Scientist: The target is a YlxP-like protein from Persephonella hydrogeniphila: MIIGSIIFDFHIPYSNSLKEKRMVVRSVKEKLKSKFNVSVSEVGNQDLWQSAQIAVVTVAPDQKQVEKVMQNVINFVEANFPELHINIYKELI

The starting binder is an antibody Fv, numbered sequentially along each chain: VH: EVQLQQSGAELVKPGSSVKISCKTSGDTFTDYQMNWVKQSHGKSLEWIGNIYPRYGVTRYNQKFKGKATLTVDKSSSTAYIQLNSLTSEDSAVYYCARRGDDDDPFTVLYFAYWGQGTTLTVSS VL: DIVMTQSPASLSASVGDTVTITCRASEFISDFLTWYQQKQGGSPQLLVYAASNLADAVPSRFSGSGSGTQFSLKINRLQPEDFGTYYCQHFMNGLRAFGGGTKLEIK

This is the structural model for those sequences.
Amino acid sequence: MIIGSIIFDFHIPYSNSLKEKRMVVRSVKEKLKSKFNVSVSEVGNQDLWQSAQIAVVTVAPDQKQVEKVMQNVINFVEANFPELHINIYKELI
Amino acid sequence: EVQLQQSGAELVKPGSSVKISCKTSGDTFTDYQMNWVKQSHGKSLEWIGNIYPRYGVTRYNQKFKGKATLTVDKSSSTAYIQLNSLTSEDSAVYYCARRGDDDDPFTVLYFAYWGQGTTLTVSS
Amino acid sequence: DIVMTQSPASLSASVGDTVTITCRASEFISDFLTWYQQKQGGSPQLLVYAASNLADAVPSRFSGSGSGTQFSLKINRLQPEDFGTYYCQHFMNGLRAFGGGTKLEIK
Repeated sequence: MIIGSIIFDFHIPYSNSLKEKRMVVRSVKEKLKSKFNVSVSEVGNQDLWQSAQIAVVTVAPDQKQVEKVMQNVINFVEANFPELHINIYKELI
Repeated sequence: EVQLQQSGAELVKPGSSVKISCKTSGDTFTDYQMNWVKQSHGKSLEWIGNIYPRYGVTRYNQKFKGKATLTVDKSSSTAYIQLNSLTSEDSAVYYCARRGDDDDPFTVLYFAYWGQGTTLTVSS
Repeated sequence: DIVMTQSPASLSASVGDTVTITCRASEFISDFLTWYQQKQGGSPQLLVYAASNLADAVPSRFSGSGSGTQFSLKINRLQPEDFGTYYCQHFMNGLRAFGGGTKLEIK
């Protein structure tokens, strides 16, 4: 059993309010949960208008399967939210 | 449904600039990145970069930074590539291309829609 | 950057033959590989995505396989309409690169 963890650090340059930032965060979370077998939560920068830290976690029987899911999530986020500046931190547990 | 219509062939002098257009039919222009691809000598394909029309956000292949500038006009649903300081090495067919519309995670991997191509000839 | 190396660069074959085209990535790309077909005078057309999934309306005589760094496109019982140029393409982290192409010519 392997656990995969992704931390996305998002910068949202067009956001002008906490409400606008939270709409973006909600969209990311809902799309990821609907398309992948993952757990998703905002874990940092909750009070910032243009910044969000989102954790994505998945579990699979082996490392190859976990890494495939993690890379699919990354590709999906980059393609569907191309306006976001994104730093990505990955870990296997 | 989605059609990408490119501007016509261009014959230009070395050192000049050219701007090639790609007009999208339908109402999804702002929803998806528009990609540009160079095809040299009828064989080599090279990804140039893309632009997200909603916010004007661009990404470039490092090879084409300084050569290509990607822009959009949202009111006309048209994407543009401008090529500067033209040389004979820029002679090629240029395509606009776009991913598919659906939410399948795999649609991001490929271009479902391609323009017909625009032939650029740089000749003295 | 990830380099895609495609082989052979050209191939002559007869109608009815089975042919295989290969594509190698310089780094691990999982199964994030696409095959396109380009016929003379046309734009590239999607053939296979995610290494092994056939696009709509693509005949079952086409098959893609591979993962990681080694990939193949196989065409069984070659038909006249299959002649043209084939390209592999990777997508990773918002970046794309194409292989050099394989021109398939009628013998």

How does it sit?

Colleague: All structures and outcomes here are computed predictions, with nothing measured in a lab. Heavy Q33, Y52, Y55 and V57 cover target loop residues Y14, P82 and E83. Heavy CDR-H3 reaches K35, F36, A79 and N80, while the light chain follows the target helix from K68 to E78. The best design so far is the template for each variant.

Scientist: What about light D31→N and F32→V, in CDR-L1?

Colleague: The variant ranks about the same, so the template stays. Neutral N31 still touches target K68 but loses the salt bridge, and the smaller V32 gives up packing on Q71 and N72. Light N93 also loses its hydrogen bonds. The contacts don't explain why this costs so little.

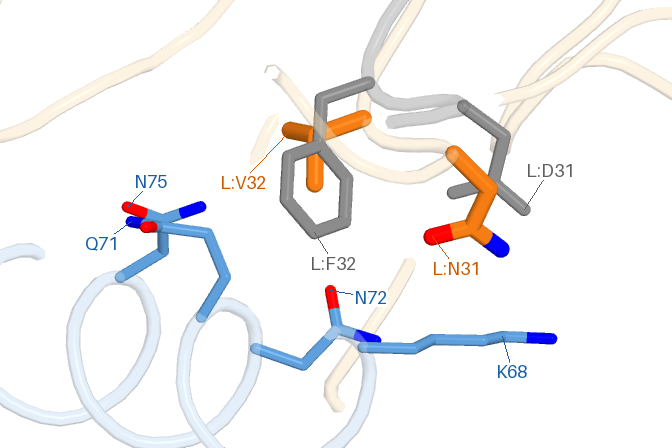
Light D31→N and F32→V near target K68, Q71, N72 and N75, with old side chains gray, new ones orange and target residues blue. These views use one predicted model apiece and draw its polar contacts as dashes; a bond that most other predictions lack is treated as absent in the text.

Scientist: And heavy Y52→H in CDR-H2 with light M92→K in CDR-L3?

Colleague: That ranks far worse, with no reliable placement on the target. Y52 packs against target P82 and E83, and M92 against Q71. A smaller ring or an added charge could be responsible.

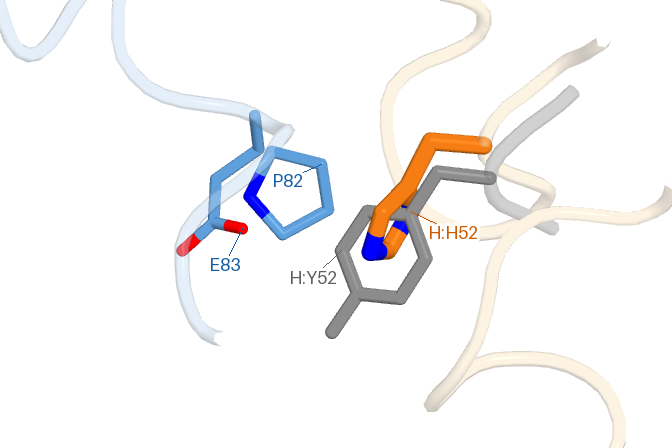
Heavy Y52→H beside target P82 and E83.

Scientist: How do heavy M34→I, heavy L109→N and light F91→Y fare?

Colleague: They are predicted to bind better and join the template. In CDR-H3, N109 hydrogen-bonds to target N75, which leucine only grazed. In CDR-L3, Y91 keeps the ring against N75 and adds a hydrogen bond to its backbone. I34, in CDR-H1, makes no steady contact. Polar partners plausibly suit this helix face, though no edit is isolated.

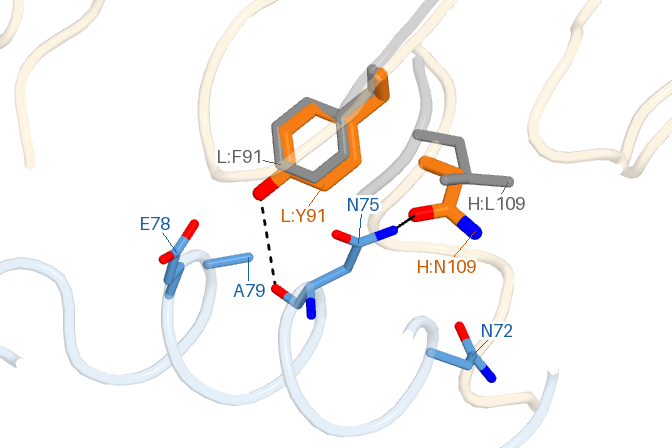
Light F91→Y and heavy L109→N with target N72, N75, E78 and A79.

Scientist: What of heavy Y55→L in CDR-H2 with light G94→S in CDR-L3?

Colleague: The pair ranks worse. Leucine keeps target E83 but loses Y14, perhaps lacking the ring's reach. S94 bonds to E78 in place of glycine's backbone bond, and light N93 loses its backbone bond to N75.

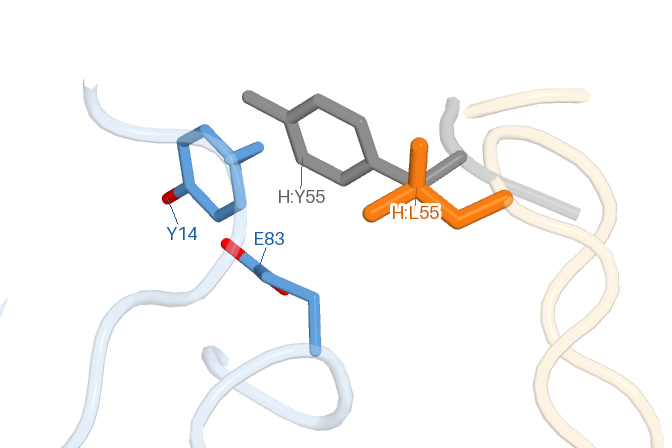
Heavy Y55→L beside target Y14 and E83.

Scientist: Heavy R59→K with heavy N109→G?

Colleague: This ranks better, and both carry forward. In CDR-H2, K59 forms a salt bridge with target E78, where arginine had no steady contact. Heavy D103 gains another with K35. These charge pairs may outweigh the N75 hydrogen bond that glycine gives up.

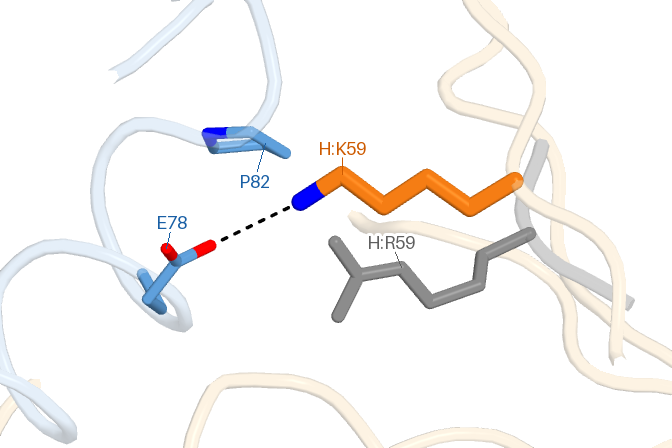
Heavy R59→K near target E78 and P82.

Scientist: Suppose CDR-H3 takes heavy F106→Y and G109→N.

Colleague: The ranking hardly moves, and neither is kept. Y106 gains packing on target K68 and N72, but N109 only brushes N72 and N75. Heavy P105 loses K35 and F76, so gains and losses may cancel.

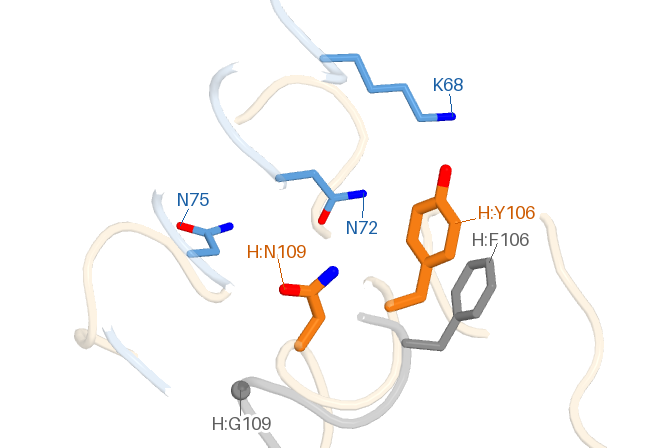
Heavy F106→Y and G109→N with target K68, N72 and N75.

Scientist: What happens with heavy D103→V and light D31→S?

Colleague: Predicted binding is worse. Both aspartates lose their salt bridges, D103 with target K35 and D31 with K68. V103 makes a backbone bond to N80, but heavy R99 loses its bonds to A79 and N80. Since light D31 was replaced earlier at little cost, the CDR-H3 edit may matter more.

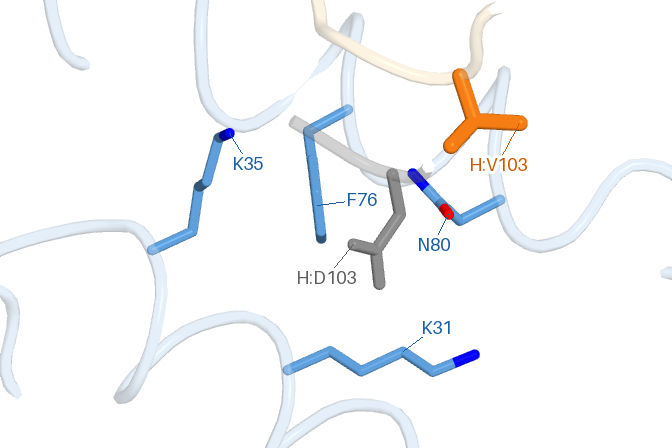
Heavy D103→V with target K31, K35, F76 and N80.

Scientist: And heavy D103→L, heavy V108→E and light F32→L?

Colleague: The variant ranks far worse, and its position on the target is uncertain. It removes the charge partner of target K35 and the ring against N72 and N75. It also puts a carboxylate where V108, in CDR-H3, rests on nonpolar A79, which could be costly to bury.

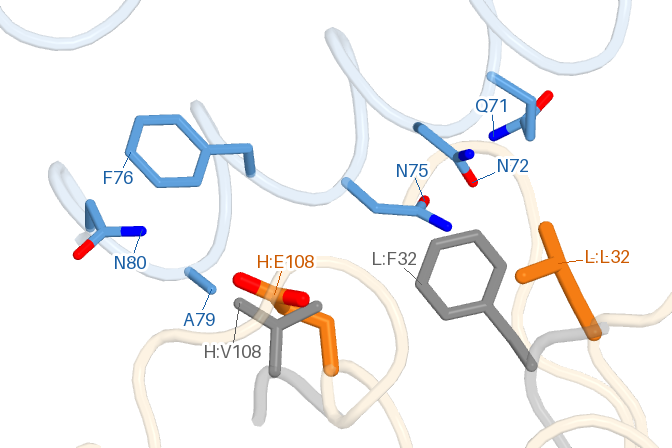
Heavy V108→E and light F32→L with target Q71, N72, N75, F76, A79 and N80.

Scientist: How about heavy P105→G in CDR-H3 with light S30→A in CDR-L1?

Colleague: Together they rank worse. Proline nestles against target K35, F36 and F76, whereas glycine makes only glancing contacts, and A30 loses serine's faint ones. Heavy F106 takes over K35 and F36, but the R99 bond to N80 and the D103 salt bridge go. Losing proline's bulk may let the loop rearrange.

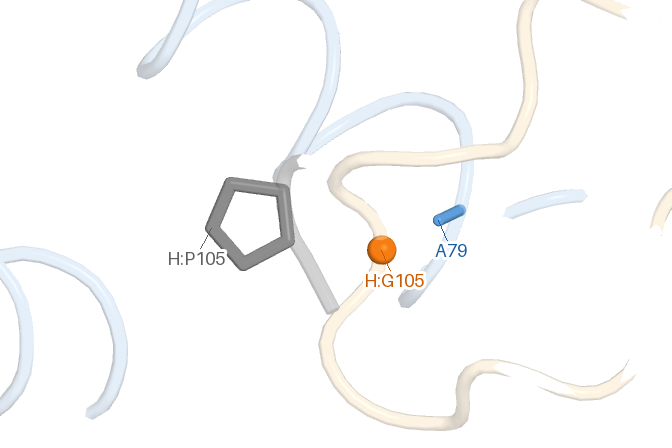
Heavy P105→G near target A79, with the old binder laid onto the new pose.

Scientist: Heavy R99→I and D103→Q, both in CDR-H3?

Colleague: These are predicted to bind far worse, with no dependable pose. Isoleucine cannot replace arginine's hydrogen bonds to target N80 and the A79 backbone, and glutamine has no charge to pair with K35. Either loss could contribute.

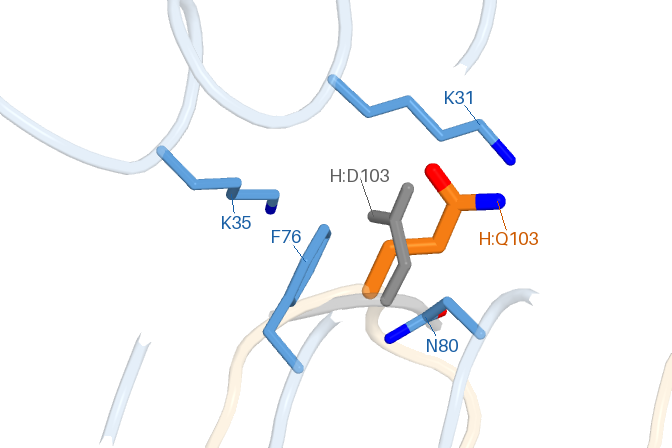
Heavy D103→Q with target K31, K35, F76 and N80.

Scientist: What do heavy P105→Y and light S30→Y do?

Colleague: They leave the ranking about level, so the template holds. Y105 keeps target F36 and F76 and trades K35 for N72, while Y30 packs on K68 and Q71. A ring can apparently stand in for proline, but the added packing brings no predicted gain.

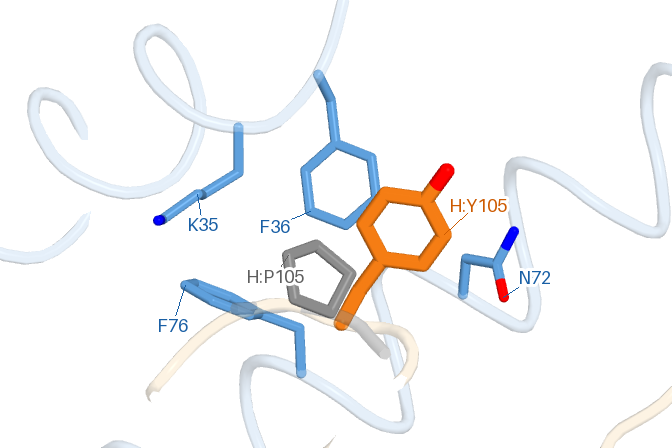
Heavy P105→Y with target K35, F36, N72 and F76.

Scientist: And heavy Y52→H, heavy R99→Q and light Y91→F?

Colleague: That combination ranks far worse and finds no convincing pose. It alters the ring on target P82 and E83, shortens the side chain reaching N80, and removes the hydroxyl bonded to the A79 backbone. Both variants with H52 lose the pose, though neither tests it alone.

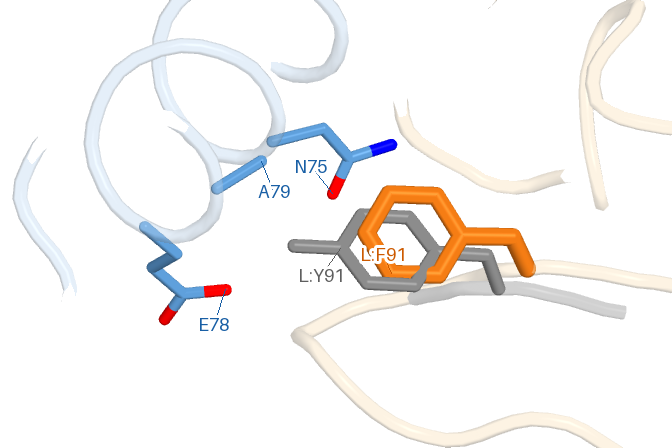
Light Y91→F with target N75, E78 and A79.

Scientist: What about heavy G109→N with light R96→W in CDR-L3?

Colleague: This is predicted to bind far better and becomes the template. N109 hydrogen-bonds to target N75, and heavy P105 and F106 engage N72, although the K59 salt bridge disappears. Neither R96 nor W96 steadily touches the target. Asparagine brought no gain alongside Y106, so tryptophan may help indirectly by supporting the loops, but that is an inference.

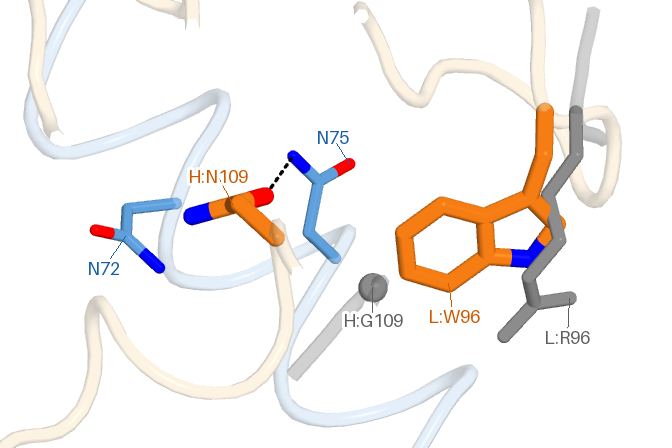
Heavy G109→N and light R96→W with target N72 and N75.

Scientist: Heavy Y55→I and V108→Q?

Colleague: They rank far worse. Isoleucine, like leucine, keeps target E83 and loses Y14. Valine packs on N75, F76 and A79, while glutamine only skims that area, suggesting it prefers a compact nonpolar group.

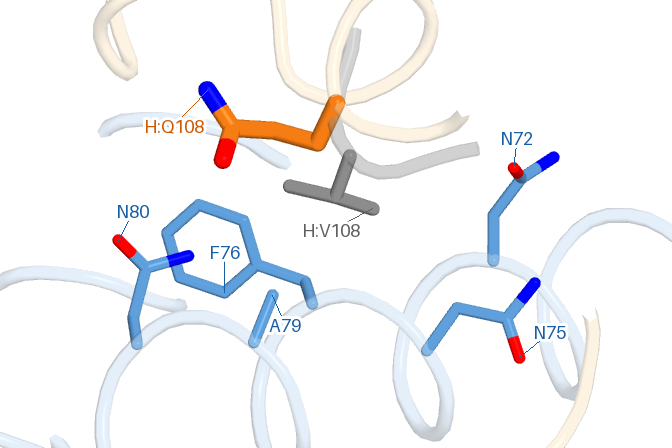
Heavy V108→Q with target N72, N75, F76, A79 and N80.

Scientist: How do heavy Y52→L, heavy D103→E and light G94→L come out?

Colleague: Predicted binding is far worse. Yet L52 still packs on target P82 and E83, E103 grazes K35 as aspartate does, and L94 gains packing on E78. Heavy P105 loses its backbone bond to N72, but the contacts hardly explain so large a drop.

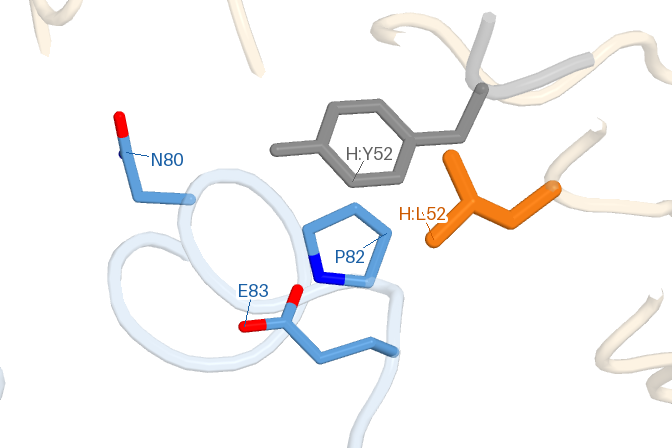
Heavy Y52→L with target N80, P82 and E83.

Scientist: And heavy P105→T, heavy V108→H and light Y91→L?

Colleague: The variant ranks far worse, and the binder shifts. T105 loses target K35, F36 and N72, H108 makes no steady contact, and L91 cannot keep tyrosine's hydrogen bond to E78. New contacts with L84, H85 and E67 apparently don't compensate.

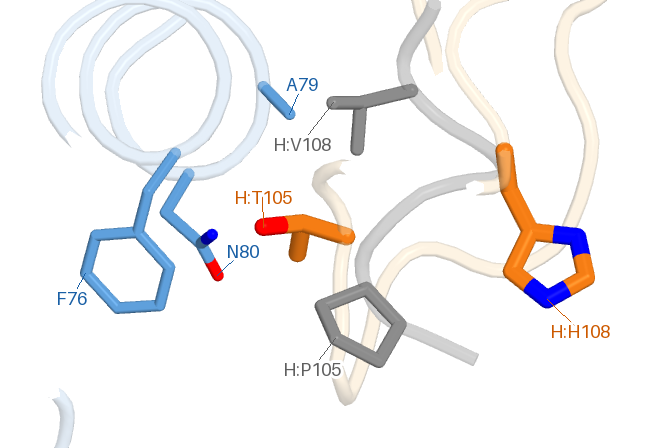
Heavy P105→T and V108→H near target F76, A79 and N80, with the old binder laid onto the new pose.

Scientist: Which design is best overall?

Colleague: The one carrying heavy M34→I, R59→K and L109→N with light F91→Y and R96→W. It ranks far better than the start and has a confidently predicted interface: VH: EVQLQQSGAELVKPGSSVKISCKTSGDTFTDYQINWVKQSHGKSLEWIGNIYPRYGVTKYNQKFKGKATLTVDKSSSTAYIQLNSLTSEDSAVYYCARRGDDDDPFTVNYFAYWGQGTTLTVSS VL: DIVMTQSPASLSASVGDTVTITCRASEFISDFLTWYQQKQGGSPQLLVYAASNLADAVPSRFSGSGSGTQFSLKINRLQPEDFGTYYCQHYMNGLWAFGGGTKLEIK

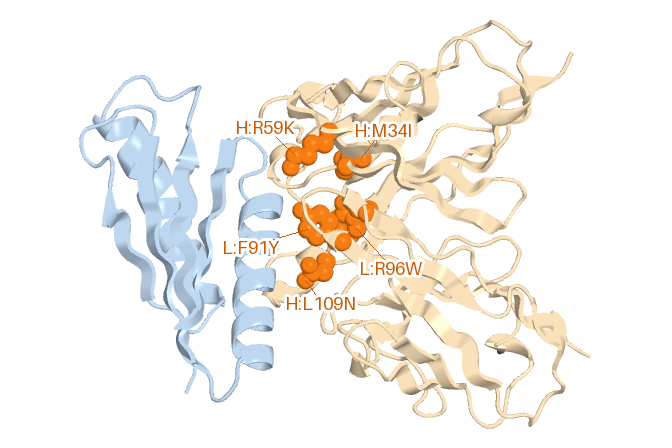
The final complex, target pale blue and binder pale orange, with side chains that differ from the start as orange spheres.

Scientist: So what does this target want?

Colleague: The predictions favor tyrosines at heavy 52 and 55, over target P82, E83 and Y14. In CDR-H3 they favor R99 bonding to N80, proline or a ring at 105 against F36, compact V108 on F76 and A79, and aspartates near the target's lysines, with D102 pairing with K31 in the best design. Along the helix, they favor light Y91 and heavy N109 as polar partners for E78 and N75, with light W96 as possible indirect support. CDR-L1 seems more tolerant.

They disfavor replacing heavy R99 or D103, shrinking the CDR-H2 tyrosines, putting glycine or threonine at heavy 105, and putting larger polar groups at heavy 108. Because every variant combines edits, these preferences remain inferences.